# Tuning a nanobody against methionine aminopeptidase

The target is a bacterial methionine aminopeptidase.

Target sequence: MVEIKTAAELALMRRASGIVAEVLALLKMEVRPGISTAELNSLAERGIRAREALPAFLGYRGYPAALCVSINEEVVHGIPDAKRIVRDGDLVSLDLGAVYRGFYGDAAITVAVGTVGPERSRLMEVTEASLSAALSEVRSGARLGDVCHAVEKLVTKNGMSVVREFTGHGIGRHLHEEPSIPNYGKPGTGVTLRPGMTLAIEPMVCLGNPGVVVKSDGWTAVSADGSCTAHFEHTVAVTEAGCEILSVISHG

Starting nanobody, numbered sequentially along the chain: EVQLVESGGGLVQAGDSLRLSCTASGRTISLIIVAWFRQAPGKEREFVSVIDTYEGTTDYADSVRGRFSISADSAKNTVYLQMNSLKPEDTAVYYCAVLGALGHAILSSPRLYGHWGQGTQVTVSS

Here is the predicted structure of the unmutated complex.
């Protein structure tokens, strides 16, 4: 059963998600050739704790970091490491979660480092646009399949593939709540959205063929054909006429 | 590095029970997701069951739901698959696999699993 959040709970989730957005914005300014992914993780953890929140990912199933840093063919869950250095031309996906007074926020961005090629630039644009397409389908009475299909439709129209193995999710007092939110769907199916539902919608797109494998580190998911990938995510609340994006900086 | 050793396979008659074990070393099963998959000759590897010991949840393929049960013993770093009311269709090599997933995932996908055991043969005769 999908939980409906009260006004008080939504206020906490706005703060949790806003903290994630603020820290991701700071990280985006720090991504440059030569920075290690460990340095990015340190900045993320300090940024969250300085805002009186806790890093949501640290210790979750033993995950060893506050931030996921996924580079190029790495879809999600790349582990920060002092030896993993960001280079010119990279696409770097930053995924971050925070807990504020018992409520979770979760968001991700992909950053182009220096000069990226036209295929990587287009991948980033299509992935971000697919998130916008999904969000424009979110409203009271909408079916979840319509939201998920909007991602699939835009991505495949542009000659790219959605990642099917990982999904978005409900979010609230737990990092992962119902419903599961795939990057594909059948229109007119799935959960009917209601105001007060809170959702993490997170398209993951491969430039090449669909399919991912997990590396020997047991965490990092990579495209099976080695093609570049991008990831964008917002935490949102369903409203009567649309959605409120909670993972933005300008919340009061 | 995680190593997985399956055991408990064998030849049984239809209607019998078997218990498979998957013992891990190099990582604690209480922090990871452990799944069983099976592969019959000429077929693709198919999902059987999964346990998420961190969230405390289990799931099963429809073909085994109600007959198979998955459990974990953290003290022995071992996951068990209890297989009851076995059918000839259950004949396969059974593999355990582990995943340290941070994100929400469709756990029935074999591509998600980064570490696999070598498998144990289960043969169910009529």
């Amino acid at each position: 059963m999908v939980e409906i959040k009260t006004a008080a709970e939504l206020a906490l989730m706005r703060r949790a998600s806003g903290i994630v957005a603020e820290v991701l914005a700071l990280l985006k300014m720090e991504v440059r050739p030569g920075i290690s992914t460990a340095e990015l993780n340190s900045l993320a953890e300090r940024g969250i704790r300085a805002r009186e929140a806790l890093p949501a990912f640290l210790g979750y199933r033993g995950y060893p970091a506050a931030l996921c840093v996924s580079i190029n063919e790495e879809v999600v869950h790349g582990i920060p490491d002092a030896k993993r250095i960001v280079r010119d031309g990279d696409l770097v996906s930053l995924d971050l979660g925070a807990v504020y007074r018992g409520f979770y926020g979760d968001a991700a961005i992909t950053v182009a480092v220096g000069t990226v090629g036209p295929e990587r630039s287009r991948l980033m644009e299509v992935t971000e646009a697919s998130l916008s397409a999904a969000l424009s389908e979110v409203r009271s009475g909408a079916r979840l399949g319509d939201v998920c299909h909007a991602v699939e439709k835009l991505v495949t129209k542009n000659g790219m593939s959605v990642v099917r193995e990982f999904t978005g999710h409900g979010i609230g007092r737990h990092l992962h709540e119902e419903p599961s939110i795939p990057n594909y769907g059948k229109p007119g199916t799935g959960v009917t959205l209601r105001p007060g539902m809170t959702l993490a919608i997170e398209p993951m797109v491969c430039l090449g063929n669909p399919g991912v494998v997990v590396k020997s580190d047991g965490w990092t998911a990579v495209s099976a054909d080695g093609s570049c990938t991008a990831h964008f995510e917002h935490t949102v609340a369903v409203t009567e006429a649309g959605c409120e994006i909670l993972s933005v900086i300008s919340h009061g | 590095e995680v190593q997985l050793v399956e055991s408990g396979g064998g030849l049984v008659q239809a209607g019998d029970s078997l218990r498979l074990s998957c013992t891990a070393s190099g990582r604690t099963i209480s922090l990871i997701i452990v799944a069983w998959f099976r592969q019959a000759p000429g077929k693709e590897r198919e999902f059987v069951s999964v346990i998420d010991t961190y969230e405390g949840t289990t799931d099963y393929a429809d073909s085994v739901r109600g007959r198979f049960s998955i459990s974990a013993d953290s003290a022995k770093n071992t996951v068990y698959l209890q297989m009851n009311s076995l059918k000839p269709e259950d004949t396969a090599v059974y593999y355990c696999a582990v995943l340290g997933a941070l994100g929400h995932a469709i756990l029935s996908s074999p591509r998600l699993y980064g570490h696999w055991g070598q498998g144990t043969q289960v043969t169910v005769s009529s």

All structures and mutation effects here are computed predictions, not measurements.

1. The first mutant puts proline in place of both Leu102 and Ile106 in the binder's CDR3 loop. Leu102 nestles among the target's Phe57, Tyr60, Tyr63, His77 and Trp219, while Ile106 touches target Thr167 and makes a backbone hydrogen bond with Glu165. The mutant scores far below the starting design, which remains the working design. No reliable binding pose emerges. Proline restricts the backbone and has no amide hydrogen to donate, so the pair probably disrupts the loop's shape.

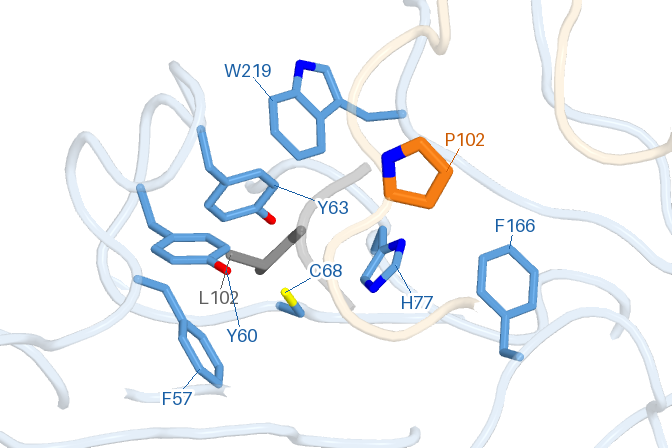
Proline in place of Leu102 near target Phe57, Tyr60, Tyr63, His77 and Trp219, with the old side chain gray, the new one orange and target residues blue. The close-ups each come from a single predicted structure, whose polar contacts are dashed; a bond that most other predictions lack is treated as absent in the text.

2. Next come proline in place of Gly100, whose backbone bonds to that of target Gly218, and aspartate in place of Leu102 in its aromatic pocket. This is expected to be a much weaker binder. Pro100 merely rests against Gly218, and Asp102 trades the aromatic packing for a hydrogen bond to target His77. Burying a charge among rings is probably costly, though the proline may share the blame.

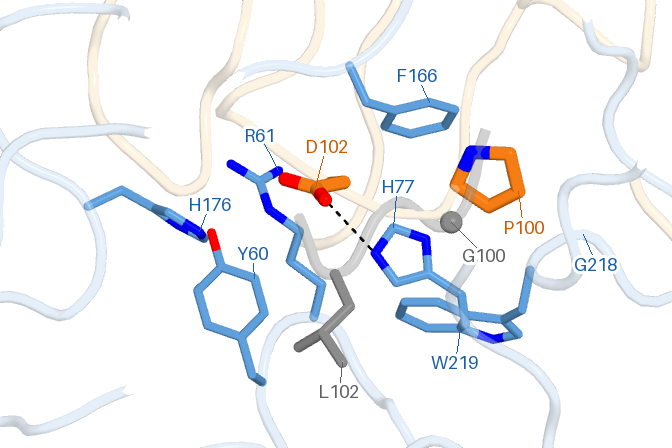
Aspartate in place of Leu102 and proline in place of Gly100, with target Tyr60, His77, Gly218 and Trp219.

3. Threonine goes in place of Ala101, whose backbone hydrogen bonds to target Arg61, and leucine in place of Gly114, which only grazes target Val214 and Lys215. The mutant scores above the working design and takes over that role. Thr101 keeps the backbone bond, and Leu114 lies against target Ser216. The added packing may help, but neither mutation is tested alone. The gain comes despite lost hydrogen bonds from binder Gly100 and His115 and lost packing by binder Arg27, suggesting these are dispensable.

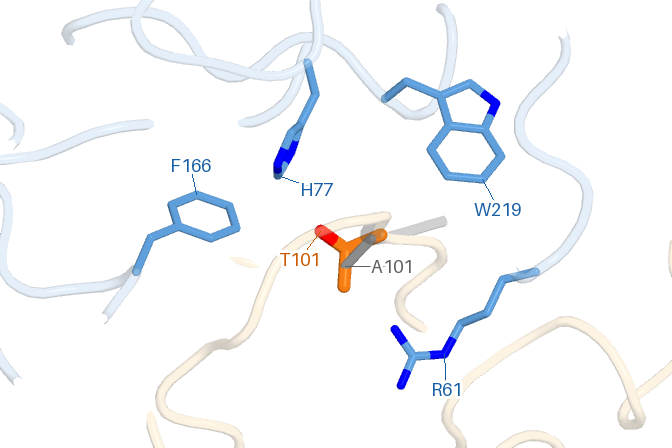
Threonine in place of Ala101, beside target Arg61, His77, Phe166 and Trp219.

4. In CDR1, the mutations are glycine in place of Arg27, now just brushing target Trp219, and phenylalanine in place of Leu31, which leans on target Arg61. The mutant scores about level with the working design and is not kept. Neither new residue holds a lasting contact with the target, while binder Leu114 picks up target Val214. The original side chains seem to contribute little.

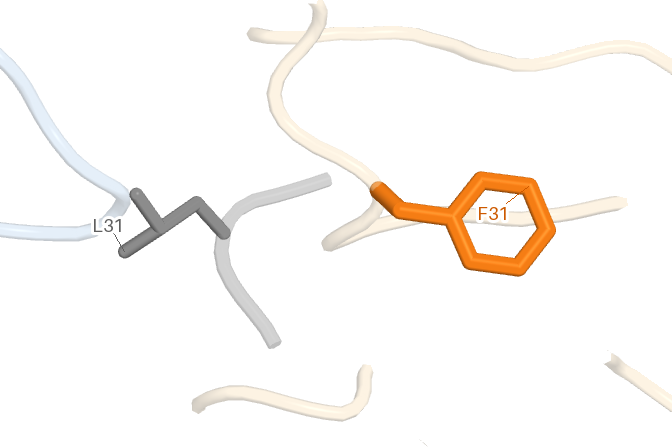
Phenylalanine in place of Leu31, with the old binder overlaid on the new pose and no target residue near enough to draw.

5. Back in CDR3, this mutant has arginine in place of Gly103, whose backbone bonds to target His77, and aspartate in place of Ser109, at the fringe of target Glu165. It scores far below the working design. Arg103 reaches in to form salt bridges with the target's Asp95 and Glu202, and Asp109 lands close to the like-charged Glu165. Repulsion there, or the cost of fitting arginine into a glycine's space, may outweigh the new bridges.

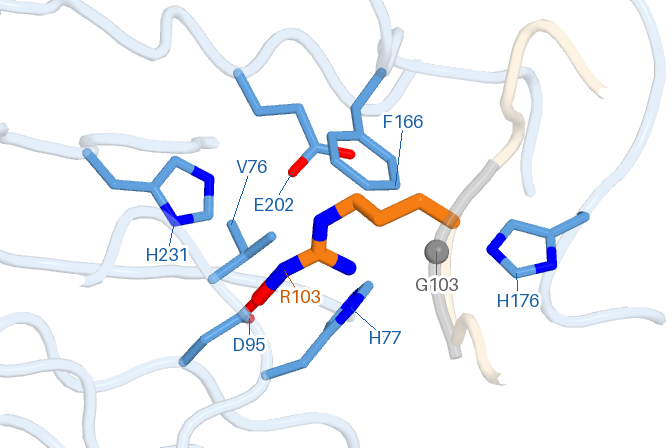
Arginine in place of Gly103, among target His77, Asp95, Phe166 and Glu202.

6. Here tyrosine stands in place of Arg27, at the edge of target Trp219, and glutamate in place of the pocket-filling Leu102. A much weaker binder is expected. Tyr27 finds no stable partner. Glu102 hydrogen bonds to target His77 and still touches Phe57, but loses the other rings and approaches the negative Asp95. Since position 27 tolerated change in mutant 4, the acid at 102 is the likelier problem.

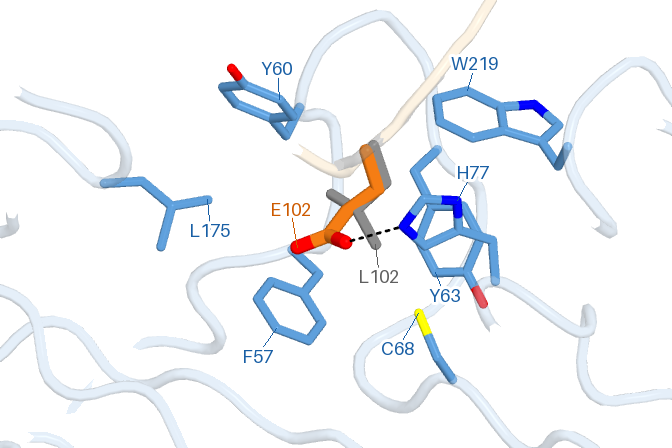
Glutamate in place of Leu102, with target Phe57, Tyr60, Tyr63, His77 and Trp219.

7. The next pair is isoleucine in place of Gly100, in slight contact with target Gly218 and Trp219, and leucine in place of Arg111, which forms a salt bridge with target Glu165. Predicted binding is essentially unchanged, and the working design stays. Ile100 settles against Trp219, while Leu111 only skims target Glu165 and Val212. A gain may cancel a loss, or neither contact may matter much.

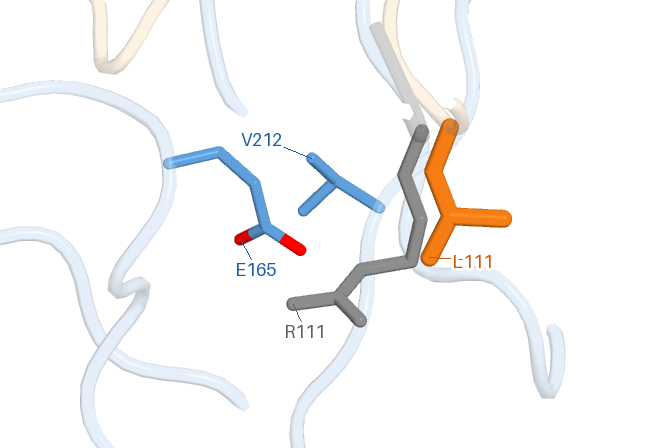
Leucine in place of Arg111, near target Glu165 and Val212.

8. Proline goes in place of CDR2's Glu55, which touches and hydrogen bonds to target Tyr60, and arginine in place of Leu112, which sits against target Glu165 and Phe166. The mutant scores far below the working design. Its placement on the target is uncertain, so contacts offer no explanation. Proline could distort CDR2, and arginine may be a poor substitute for a compact hydrophobic side chain.

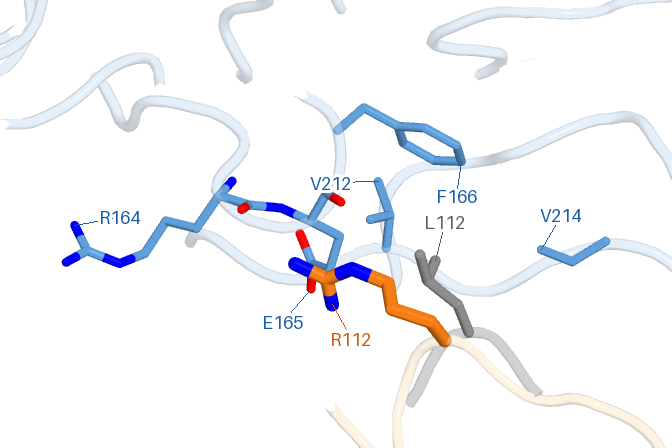
Arginine in place of Leu112, overlaid on the earlier design's pose, with target Arg164, Glu165, Phe166 and Val214.

9. This mutant carries asparagine in place of Tyr54, whose ring lies against target Tyr60 and Arg61, and serine in place of Gly103, backbone-bonded to target His77. It is expected to be a weaker binder. Asn54 keeps only the Arg61 contact. Ser103 adds hydrogen bonds to target His77 and Arg61 and touches Phe166, but binder Leu102 slips off target Trp219. The new polar contacts apparently do not repay the lost packing.

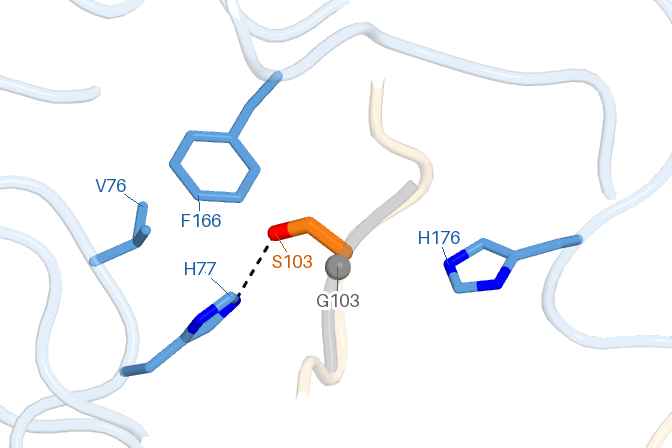
Serine in place of Gly103, with target Val76, His77, Phe166 and His176.

10. The mutations here are glutamate in place of Asp52, salt-bridged to target Arg61, and phenylalanine in place of Leu112, against target Glu165 and Phe166. The result scores below the working design. Glu52 keeps the bridge, and Phe112 keeps its neighbors and adds target Val214, though binder Ile33 loses touch with Arg61. The contacts do not clearly explain the drop; the larger side chains may simply fit less comfortably.

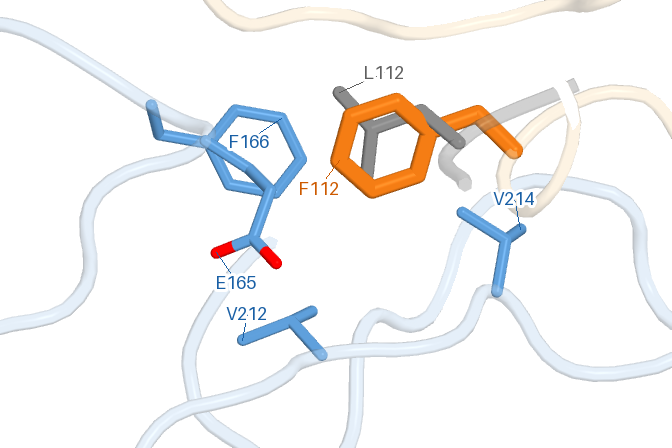
Phenylalanine in place of Leu112, beside target Glu165, Phe166, Val212 and Val214.

11. Now phenylalanine goes in place of Leu31, next to target Arg61, and tyrosine in place of Leu112, next to target Glu165 and Phe166. Binding is predicted to be much weaker, and the model finds no convincing pose. Phe31 was tolerated in mutant 4, so suspicion falls on Tyr112. Arginine, phenylalanine and tyrosine at 112 have all accompanied declines, which suggests the site suits nothing larger than leucine.

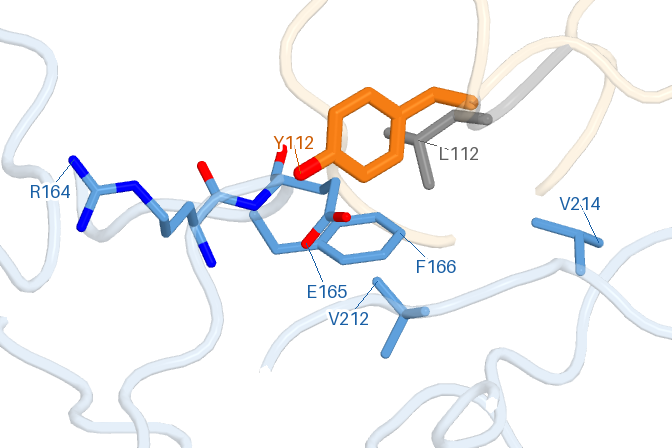
Tyrosine in place of Leu112, overlaid on the earlier design's pose, with target Glu165, Phe166, Val212 and Val214.

12. Aspartate in place of Ile33, which rests on target Arg61, is paired with leucine in place of Gly103, backbone-bonded to target His77. The pair scores far below the working design. Asp33 gains a salt bridge with Arg61, and Leu103 keeps the backbone bond while pressing on target Val76 and His77. Binder residues 102 and 104 also form backbone bonds to target His176, hinting that the loop shifts to make room. That adjustment, or the loss of hydrophobic Ile33, could be the cost.

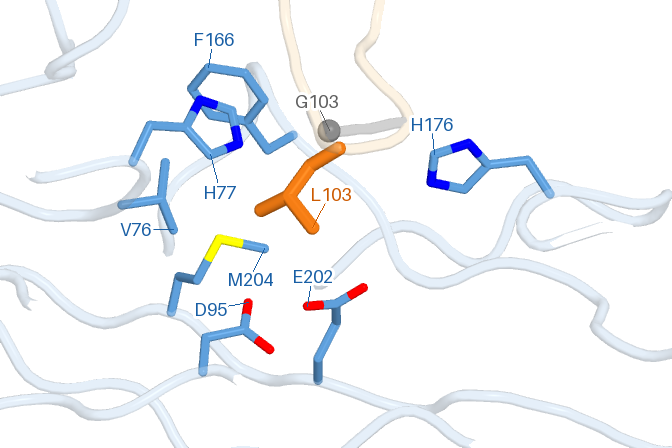
Leucine in place of Gly103, among target Val76, His77, Phe166 and His176.

13. This mutant has tryptophan in place of Leu31 and isoleucine in place of Tyr54. Both original residues touch target Arg61, and Tyr54 also meets Tyr60. A weaker binder is expected. Neither replacement stays in contact with the target, and binder Ile33 also leaves Arg61, although binder Glu55 gains a salt bridge to it. The packing around Arg61 seems to be worth more than the extra charge pair.

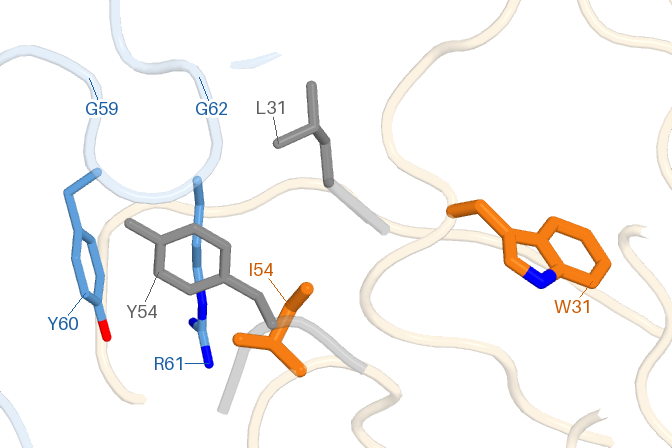
Isoleucine in place of Tyr54 and tryptophan in place of Leu31, near target Gly59, Tyr60, Arg61 and Gly62.

14. Tryptophan goes in place of Leu102 in the aromatic pocket, and leucine in place of Ile106, which touches target Glu165 and Thr167 and bonds to the Glu165 backbone. The mutant scores far below the working design. Trp102 reaches more of the target, including Cys68 and His176, but backbone hydrogen bonds are lost from binder residue 101 to Arg61, from 103 to His77 and from 106 to Glu165. An oversized ring may push the loop out of position, though Leu106 could also contribute.

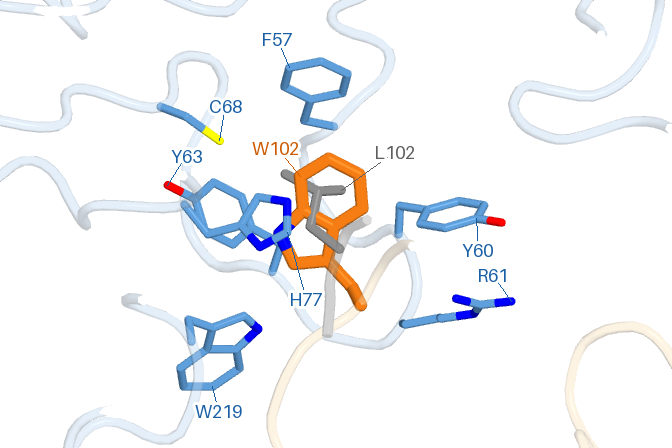
Tryptophan in place of Leu102, surrounded by target Phe57, Tyr60, Tyr63, Cys68, His77 and Trp219.

15. Methionine goes in place of Leu99, which by now has no persistent target contact, and arginine in place of Gly100, which grazes target Gly218 and Trp219. This is expected to be a stronger binder, and it becomes the working design. Met99 also stays clear of the target. Arg100 lies against Trp219, which binder Leu102 no longer touches, and hydrogen bonds to the backbone of target Asp217. Arginine's ability to cover a ring and donate hydrogen bonds makes it the plausible contributor, but an indirect effect of Met99 remains possible.

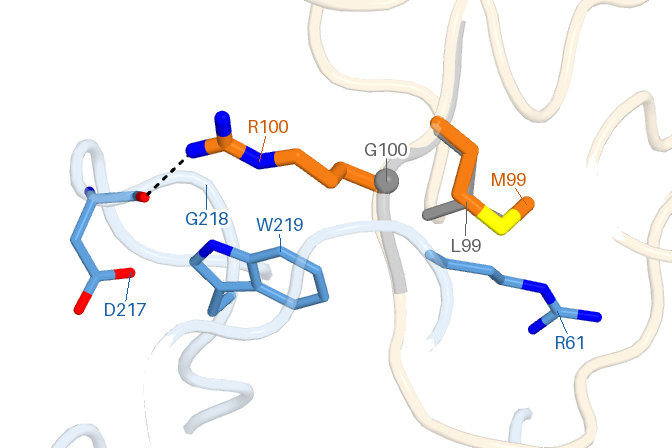
Arginine in place of Gly100 and methionine in place of Leu99, with target Arg61, Asp217, Gly218 and Trp219.

16. The next mutant places arginine in place of Tyr54, against target Tyr60 and Arg61, and alanine in place of Gly103, whose backbone now bonds to target Arg61 and His77. It scores far below the working design. Arg54 makes only glancing contact, perhaps repelled by Arg61, and binder Glu55 loses its hold on Tyr60. Ala103 touches target Phe166 and keeps the His77 bond but not the one to Arg61. Either mutation could be responsible, since every replacement at both positions has accompanied a decline.

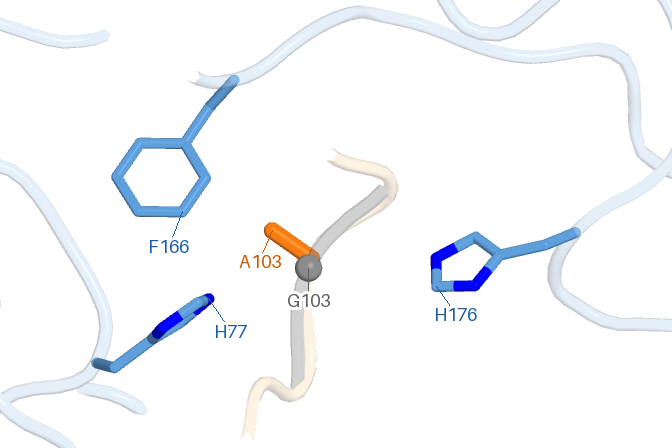
Alanine in place of Gly103, beside target His77, Phe166 and His176.

17. Arginine goes in place of His104, which hydrogen bonds to target Thr167 and touches His169, His176 and Ser180. With it comes glutamate in place of Pro110, which has no regular target contact. The mutant scores above the working design and replaces it. Arg104 keeps the backbone bond to Thr167 and the packing on both histidines, and adds a salt bridge with target Glu178 and a hydrogen bond to Ser180. Glu110 stays out of contact, and binder Arg111 loses its bridge to target Glu165. Reaching Glu178 is the likely benefit, although the two mutations are not separated.

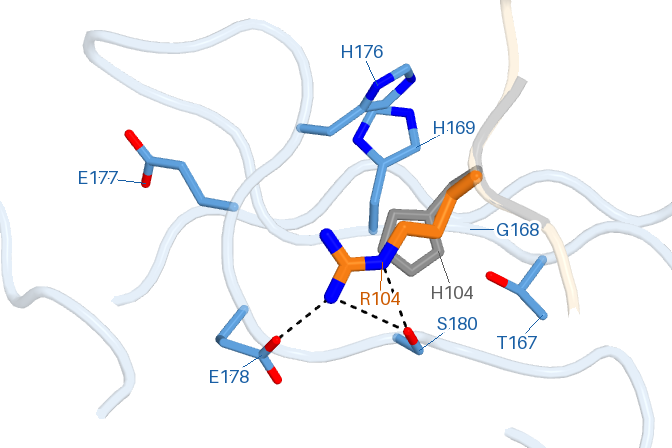
Arginine in place of His104, with target Thr167, His169, His176, Glu178 and Ser180.

Mutant 17 is the best design overall, carrying Met99, Arg100, Thr101, Arg104, Glu110 and Leu114. It is expected to be a much stronger binder than the starting nanobody, and its interface is modelled with confidence.

Final sequence: EVQLVESGGGLVQAGDSLRLSCTASGRTISLIIVAWFRQAPGKEREFVSVIDTYEGTTDYADSVRGRFSISADSAKNTVYLQMNSLKPEDTAVYYCAVMRTLGRAILSSERLYLHWGQGTQVTVSS

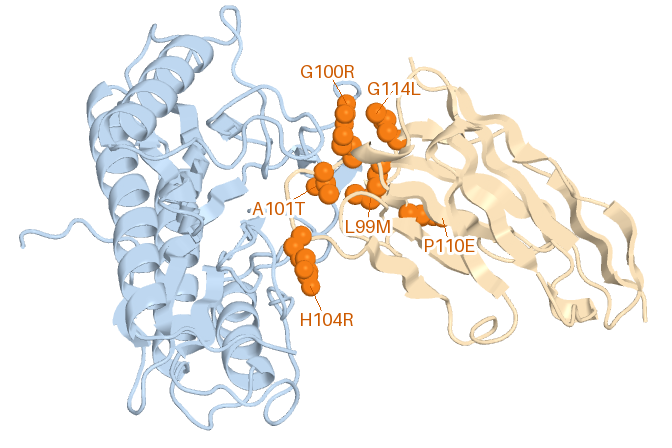
The final complex, with the target pale blue, the binder pale orange and the side chains that differ from the start as orange spheres.

The predictions favor a binder whose CDR3 carries the interface, with leucine at 102 in the target's pocket of Phe57, Tyr60, Tyr63, His77 and Trp219, followed by glycine at 103. They favor a long, positive side chain at 104 to reach target Glu178, and arginine at 100 against target Trp219. Backbone hydrogen bonds from binder 101, 104 and 106 to target Arg61, Thr167 and Glu165 appear to hold the loop in place. Ile106 and Leu112 supply compact hydrophobic packing around target residues 165 to 167, and Leu114 covers Ser216. Outside CDR3, the favored arrangement keeps the binder's Ile33, Asp52, Tyr54 and Glu55 around target Tyr60 and Arg61, while positions 27 and 31 look more forgiving.

The predictions disfavor acids, proline or tryptophan at 102, any of the side chains tried at 103, larger residues at 112, and giving up the ring at 54. Because every mutant pairs two mutations, these preferences are firmest where they recur with different partners. Extra contacts alone are a poor guide, as several mutants gain salt bridges or packing and still score lower.